A proline in a loop just past the end of a strand is the landmark of this site on methylated-DNA--protein-cysteine methyltransferase from Alteromonadaceae. The site also takes in a helix bearing leucines, a methionine and several charged residues, and another helix near the C-terminus.

Target sequence: MADKQTQFKQLSNIQSSNINNAPWPLQNEAVDVGEYVSQIHTPQGYIQMHANANAITRIGFADTSISEKLNPISELAKRQMLAYLMGNLKQFNLPLAPKGTGFQQSVWQQLLKIAHGQNASYSQIATAINNPKACRAVGAANGKNPIAIVIPCHRIIGANGSLTGYAGGLPRKSFLLSVER

The binder is a 65-residue minibinder that meets the site with two helices and an N-terminal loop.

Starting design: MDYDKISKEDTNAWVKEYMRLTAEDLAERYKENPDEEKIARIKKEERDVGDKWQKKYNKAYFPDE

The two are predicted to dock like this:
Amino acid sequence: MADKQTQFKQLSNIQSSNINNAPWPLQNEAVDVGEYVSQIHTPQGYIQMHANANAITRIGFADTSISEKLNPISELAKRQMLAYLMGNLKQFNLPLAPKGTGFQQSVWQQLLKIAHGQNASYSQIATAINNPKACRAVGAANGKNPIAIVIPCHRIIGANGSLTGYAGGLPRKSFLLSVER
Amino acid sequence: MDYDKISKEDTNAWVKEYMRLTAEDLAERYKENPDEEKIARIKKEERDVGDKWQKKYNKAYFPDE
């Protein structure tokens, strides 16, 4: 509680320009992942972007290719992802529907506030969700992020600046951070 | 740990190649009568571009392969 002003200052740097990534409504567990997928073959493997008729539901890295099945949402995600990888897009503007618990979704919504080229610690996220003692649970929720890159779990780093874990592995995390420099 | 063995210039180059191919693919798909042979050629070029840059990246990190 004593550090709210300092933590708010750091978090306000995170959230200042991200109006196009407005919070999504809470999802029930029946959220349809959908059948649409677009794909980009990068030097770090495949970025696969899954969508239903209304929203992106999953983005992740894979080691093997799949056949694309496109709709307007997965096409838009592919175009924005390519612009991001070129350094020409700082804020994604995509409808999102990540499946997860209320706690997980609160963590992911705070991750969205971390601006392009900035970073945050787990403790900063835990404080932002009014649960400052939940750093380990925040770390677990960060690792369960179903929509990589757009929900920027790669922007969490250790307090000493170290690259901590990343579900896609540290080479992929470093790749994304280098795009943002 | 050095994860920056591929330059920003190389990253931009592969993205530009890929963006051009993606734009051609999407433009063809939304024509009234899409040419499926052209789409298949573009998809092959996308695979070839991705394979080229993934090999270059792998060679930078695993040079004994």

All structures and binding outcomes here are computed predictions, and none has been measured in an experiment. Each step mutates the parent, meaning the best design so far.

## Step 1: Y18->L and T22->V

Both mutations are in the binder's first helix. Y18 lies against the target's I40, H41 and L82 and hydrogen-bonds to the H41 backbone, while T22 touches target K78 and L82.

Computed binding goes down, and the parent stays. The variant has no reliable placement on the target, so its contacts cannot be read. Leucine lacks the tyrosine's reach and hydroxyl, a plausible cause, although T22->V may contribute.

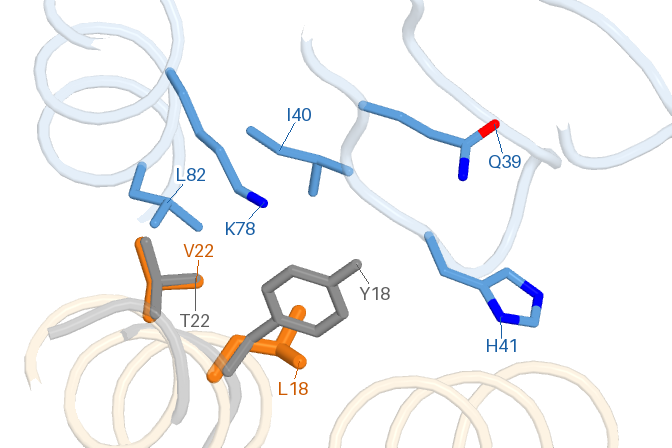
Y18->L and T22->V near target Q39, I40, H41, K78 and L82, with old side chains in gray, new ones in orange and target residues in blue. Only one of the repeated predictions is pictured each time, with dashes for its possible hydrogen bonds; the discussion ignores those that don't recur across predictions.

## Step 2: V15->F and K43->Y

V15, in the first helix, sits on the target's hydrophobic patch of L82, L85 and M86. K43, in the second, forms a salt bridge with target E68 and lies near the like charge of target K78.

The pair sends computed binding far down and is discarded, with no dependable bound structure to inspect. Phenylalanine may be too large for the patch, and tyrosine cannot keep the salt bridge. Either could account for the loss.

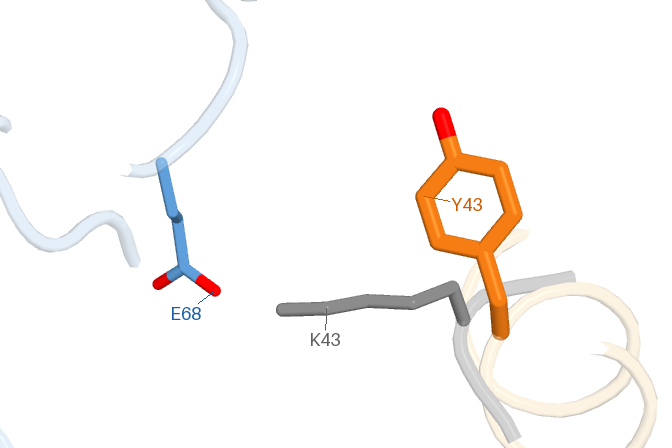
K43->Y beside target E68, with the variant overlaid on the parent's pose.

## Step 3: D4->Y and D25->R

In the binder's N-terminal loop, D4 makes a salt bridge with target R181. D25, in the first helix, sits close to another negative charge, target E68.

Computed binding goes down, so neither mutation is kept. How the variant docks is uncertain. Arginine looks like a natural partner for E68, but any benefit may be outweighed by trading the loop's salt bridge for a bulky ring.

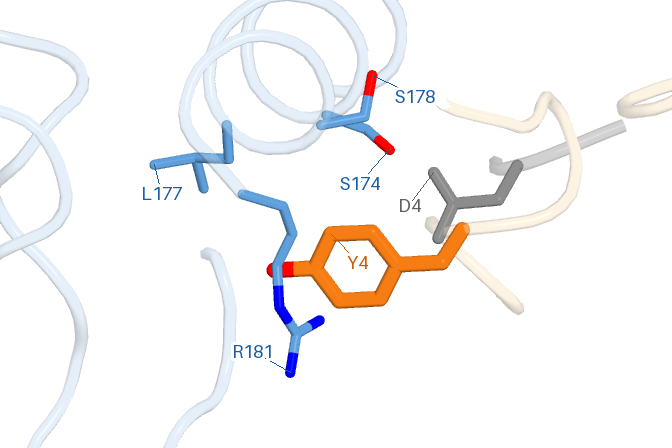
D4->Y with target S174, L177, S178 and R181.

## Step 4: W14->F and Y57->H

W14, in the first helix, rests on target T42, P43 and L85. Y57, in the second, also touches P43 and hydrogen-bonds to target Q44.

With the smaller rings, computed binding goes up, and this variant becomes the parent. F14 has no consistent contact with the target, and H57 stays on P43 without the bond to Q44. These lost contacts do not explain the gain, and neither mutation can be credited alone.

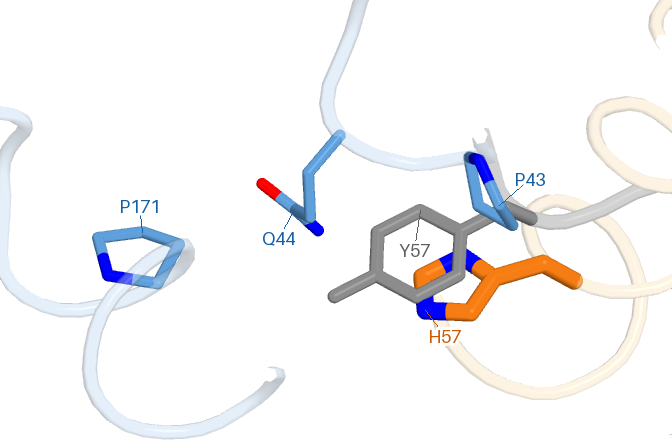
Y57->H with target P43, Q44 and P171.

## Step 5: K8->V and V15->A

In the parent's first helix, K8 hydrogen-bonds to the backbone of target S178, and V15 covers target L82, L85 and M86.

Computed binding goes down, and the parent is retained. V8 only grazes S178, while A15 keeps L85 and M86. Elsewhere, binder I6 reaches target F175 and binder T11 reaches L85, but binder T22 leaves L82. Losing the lysine's hydrogen bond is a plausible cost, though this step cannot separate the two mutations.

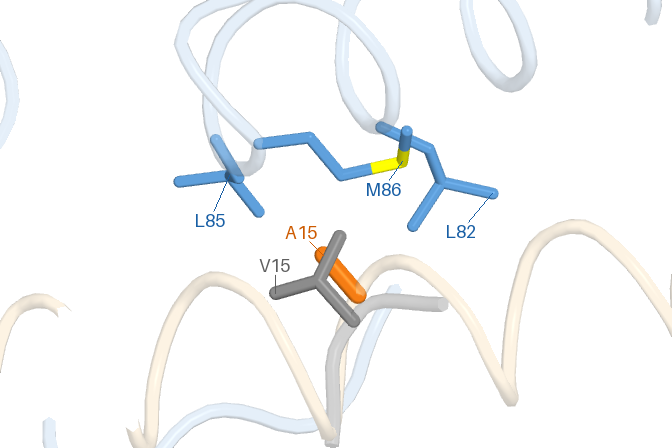
V15->A with target L82, L85 and M86.

## Step 6: Y18->M and D25->E

Binder Y18 spans target I40, H41 and L82 and bonds to the H41 backbone. Binder D25 is near target E68.

Here computed binding goes down sharply, and both mutations are dropped. No trustworthy pose emerges. Methionine, like leucine in step 1, offers hydrophobic surface without a ring or hydroxyl, which suggests that hydrophobicity alone is not enough at position 18. The longer glutamate could also bring its charge closer to E68.

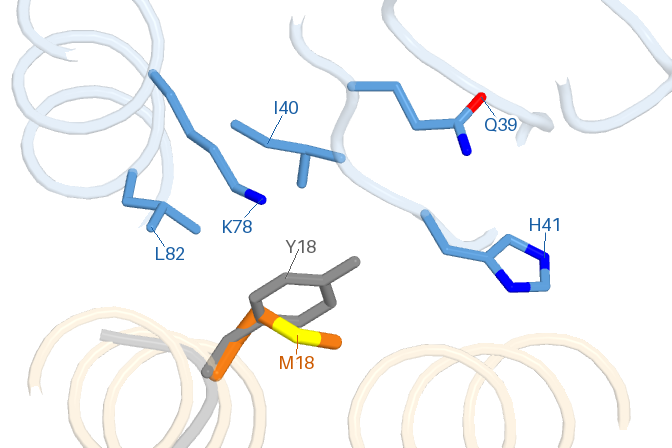
Y18->M with target Q39, I40, H41, K78 and L82.

## Step 7: E46->Q and Q54->S

These mutations lie in the second helix. E46 forms a salt bridge with target K78 while sitting near target E68. Q54 hydrogen-bonds to target H41 and leans on target P43.

Computed binding goes far down, leaving the parent in place. The binder's position becomes uncertain. Neutralizing E46 removes an attraction along with a possible repulsion, and serine is probably too short to reach H41.

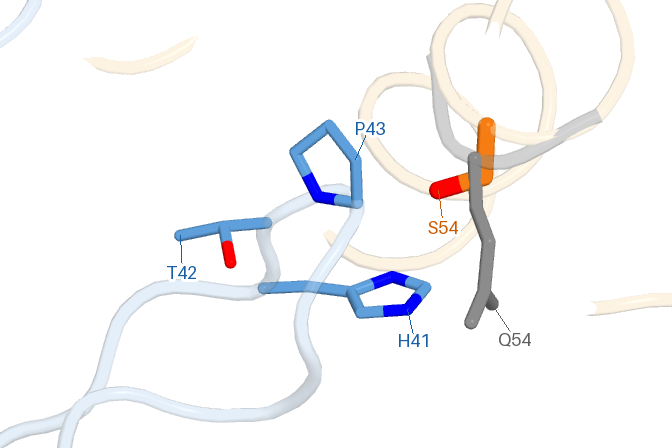
Q54->S with target H41, T42 and P43.

## Step 8: K16->M and K43->W

K16, in the first helix, lies against target M86. K43, in the second, pairs with target E68 near target K78.

Replacing the two lysines takes computed binding down a long way, and the variant is set aside. It has no well-defined bound arrangement. As in step 2, an aromatic residue at binder position 43 accompanies a large loss. That hints that the salt bridge matters, but each test includes another mutation.

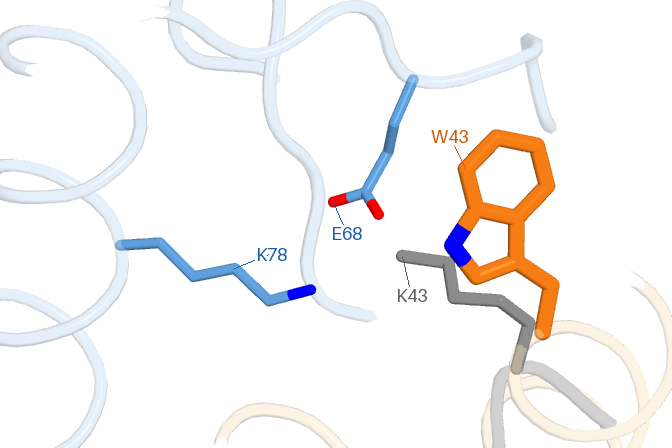
K43->W with target E68 and K78.

## Step 9: L26->F

L26, in the first helix, touches the target's E75 and R79.

Computed binding goes up, and F26 enters the parent. The ring keeps both contacts and extends to target L70 and K78. In the loop, binder Y3 gains a hydrogen bond to target Q44 and contact with target F175.

The gain belongs to this single mutation. Long charged side chains have hydrocarbon stems that a flat ring can cover, which may be why phenylalanine suits this parent, although the changes at Y3 could also contribute.

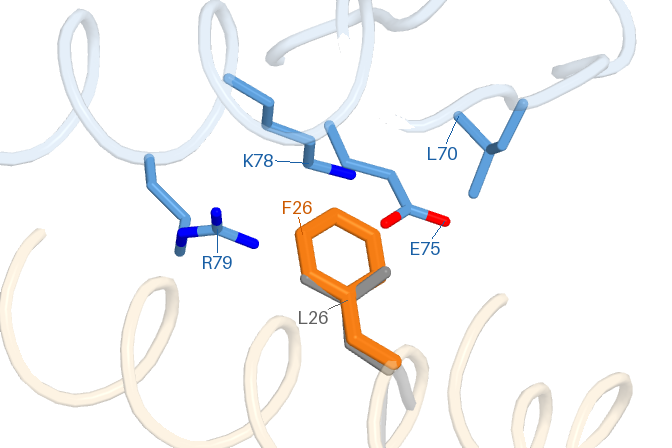
L26->F with target L70, E75, K78 and R79.

## Step 10: T22->Q and E46->W

T22, in the first helix, rests against target K78 and L82. E46 reaches the same lysine from the second helix through a salt bridge, close to target E68.

Computed binding goes down steeply, and the parent is unchanged. With no credible pose, the cause can only be inferred. Both replacements are larger and may crowd K78, and tryptophan also removes its charge partner.

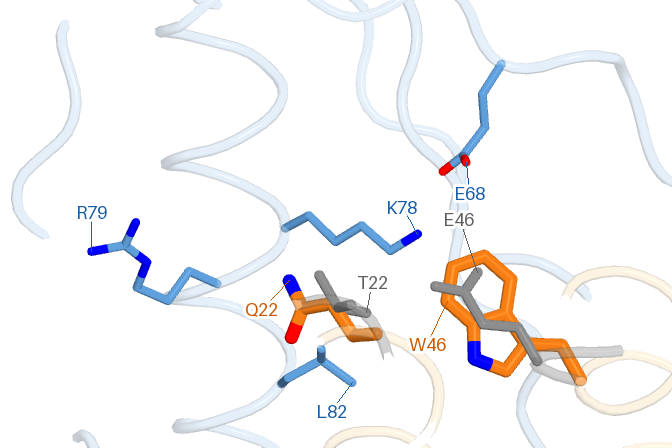
T22->Q and E46->W with target E68, K78, R79 and L82.

## Step 11: A23->D

A23 lies in the first helix and makes no regular contact with the target.

Computed binding stays about level, and the mutation is not carried forward. D23 forms a salt bridge with target R79, while binder Y3 loses its contact with target S174. The new charge pair may do little more than repay the cost of shedding water, or the loss at Y3 may offset it.

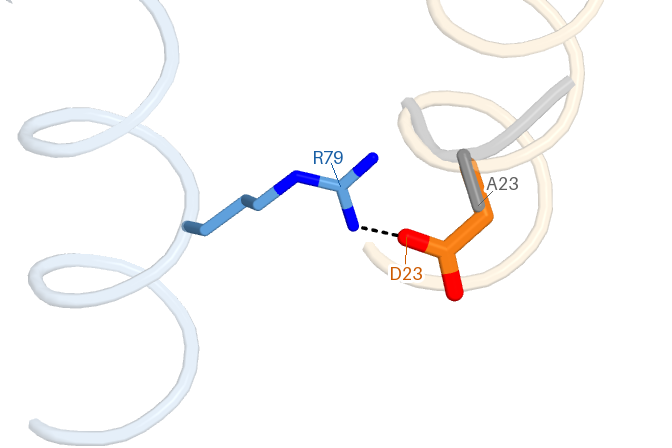
A23->D with target R79.

## Step 12: V15->A and R47->K

V15 sits on target L82, L85 and M86 from the first helix. R47, in the second, only brushes target H41.

Together the mutations bring computed binding up, and both pass into the parent. A15 touches L85 and M86, and K47 has no lasting target contact. Binder I6 now meets target P43 and F175, and binder T11 meets L85. Binder Y3 gives up target Q44 and F175, and binder N12 stops packing against M86.

I6 and T11 also gain contacts in step 5, so alanine may let the binder's N-terminal region settle closer. The opposite outcome there could reflect K8->V, though R47->K and the different parent prevent a clean comparison.

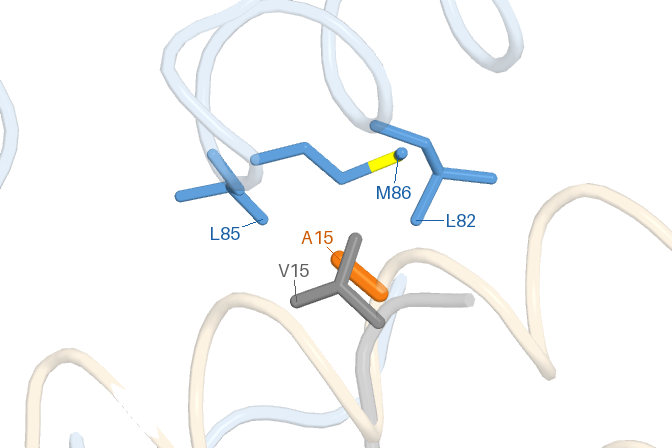
V15->A against target L82, L85 and M86.

## Step 13: F26->N and Y30->H

Both positions are in the first helix. In the current parent, F26 touches only target E75, and Y30 skims target N71 and P72.

Computed binding is essentially unchanged, so the parent stays. N26 still touches E75 and H30 hydrogen-bonds to it, while binder Q54 loses its bond to target H41. Gains and losses may cancel. In this combination, at least, a ring at position 26 appears dispensable.

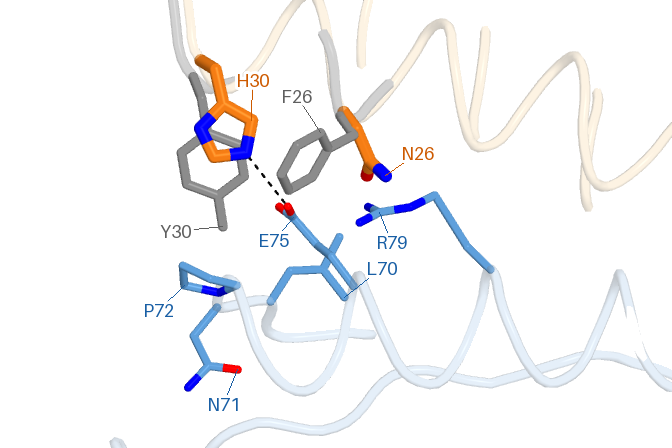
F26->N and Y30->H with target L70, N71, P72, E75 and R79.

## Step 14: Y30->I and W53->L

Binder Y30 makes only glancing contact with target N71 and P72. W53, in the second helix, lies over target T42 and P43.

Computed binding goes far down, and neither mutation is adopted. The variant cannot be placed with confidence. Since Y30 touches so little, the likelier cause is the loss of the broad tryptophan ring, a surface well suited to packing against proline.

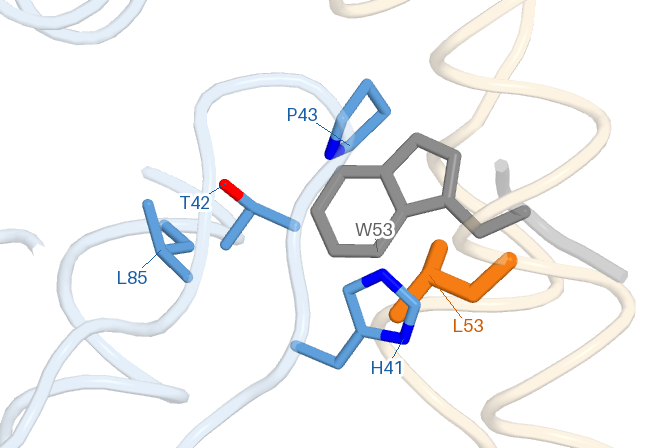
W53->L with target H41, T42, P43 and L85, with the variant superimposed on the parent's pose.

## Step 15: D4->N and N12->K

In this parent, loop residue D4 is only in faint contact with target S174 and S178. N12, in the first helix, hydrogen-bonds to the backbone of target M86.

Computed binding goes up, making this variant the parent. N4 lies against target S174 and F175, with a backbone hydrogen bond to S174 and a further hydrogen bond to S178. K12 packs against M86, while binder M19 loses contact with that methionine.

A neutral amide can both donate and accept hydrogen bonds, and may settle against these serines more easily than a carboxylate. The contacts point toward N4, but K12 may share the credit.

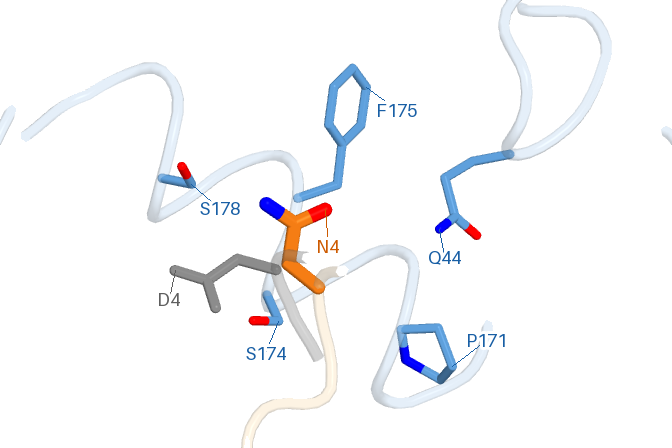
D4->N with target Q44, P171, S174, F175 and S178.

## Step 16: E32->I and W53->L

E32 is in the loop between the binder's helices and has no stable target contact. Binder W53 covers target T42 and P43.

Computed binding goes down by a wide margin, and the parent stands. No reliable complex is predicted. W53->L accompanies a large loss here and in step 14, each time with a partner mutation at a position that hardly meets the target. This implicates the tryptophan, although it is never changed alone.

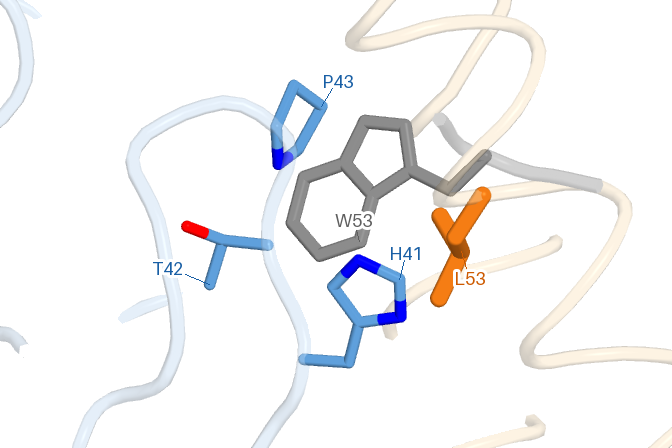
W53->L with target H41, T42 and P43, with the variant overlaid on the parent's pose.

## The resulting design

The best design is the one from step 15, and its computed binding is far above that of the start. It carries D4->N, N12->K, W14->F, V15->A, L26->F, R47->K and Y57->H.

Final design: MDYNKISKEDTKAFAKEYMRLTAEDFAERYKENPDEEKIARIKKEEKDVGDKWQKKHNKAYFPDE

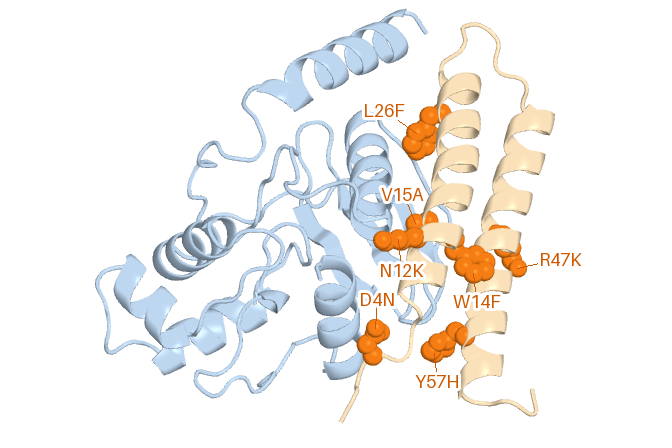
The whole final complex, with the target in pale blue, the binder in pale orange and side chains that differ from the start as orange spheres.

## What this target wants

The predictions favor aromatic cover for the target's strand and proline loop, from I40 to P43. Binder Y18 supplies packing and a hydrogen bond to the H41 backbone, and W53 covers T42 and P43. Binder Q54 adds a hydrogen bond to H41, and H57 rests on P43. Every variant that replaces Y18, W53 or Q54 lowers computed binding, though always alongside a second mutation.

Over the target's L82, L85 and M86, the favored design has compact residues at binder positions 11, 15 and 22, flanked by the longer K12, K16 and M19. At the target's C-terminal helix, the predictions favor a small neutral hydrogen-bonding residue at binder position 4, with I6 against target F175 and K8 reaching the target backbone.

The target's E68 and K78 appear best matched by keeping both complementary binder charges, K43 and E46. Nearby, phenylalanine is predicted to do better than leucine at binder position 26, although N26 with H30 does about as well as F26 with Y30.

The predictions argue against added bulk at binder positions 15 and 22, against uncharged residues at 43 and 46, and against exchanging the rings at 18 and 53 for aliphatic side chains. An extra salt bridge, such as the one from binder D23 to target R79, need not raise computed binding.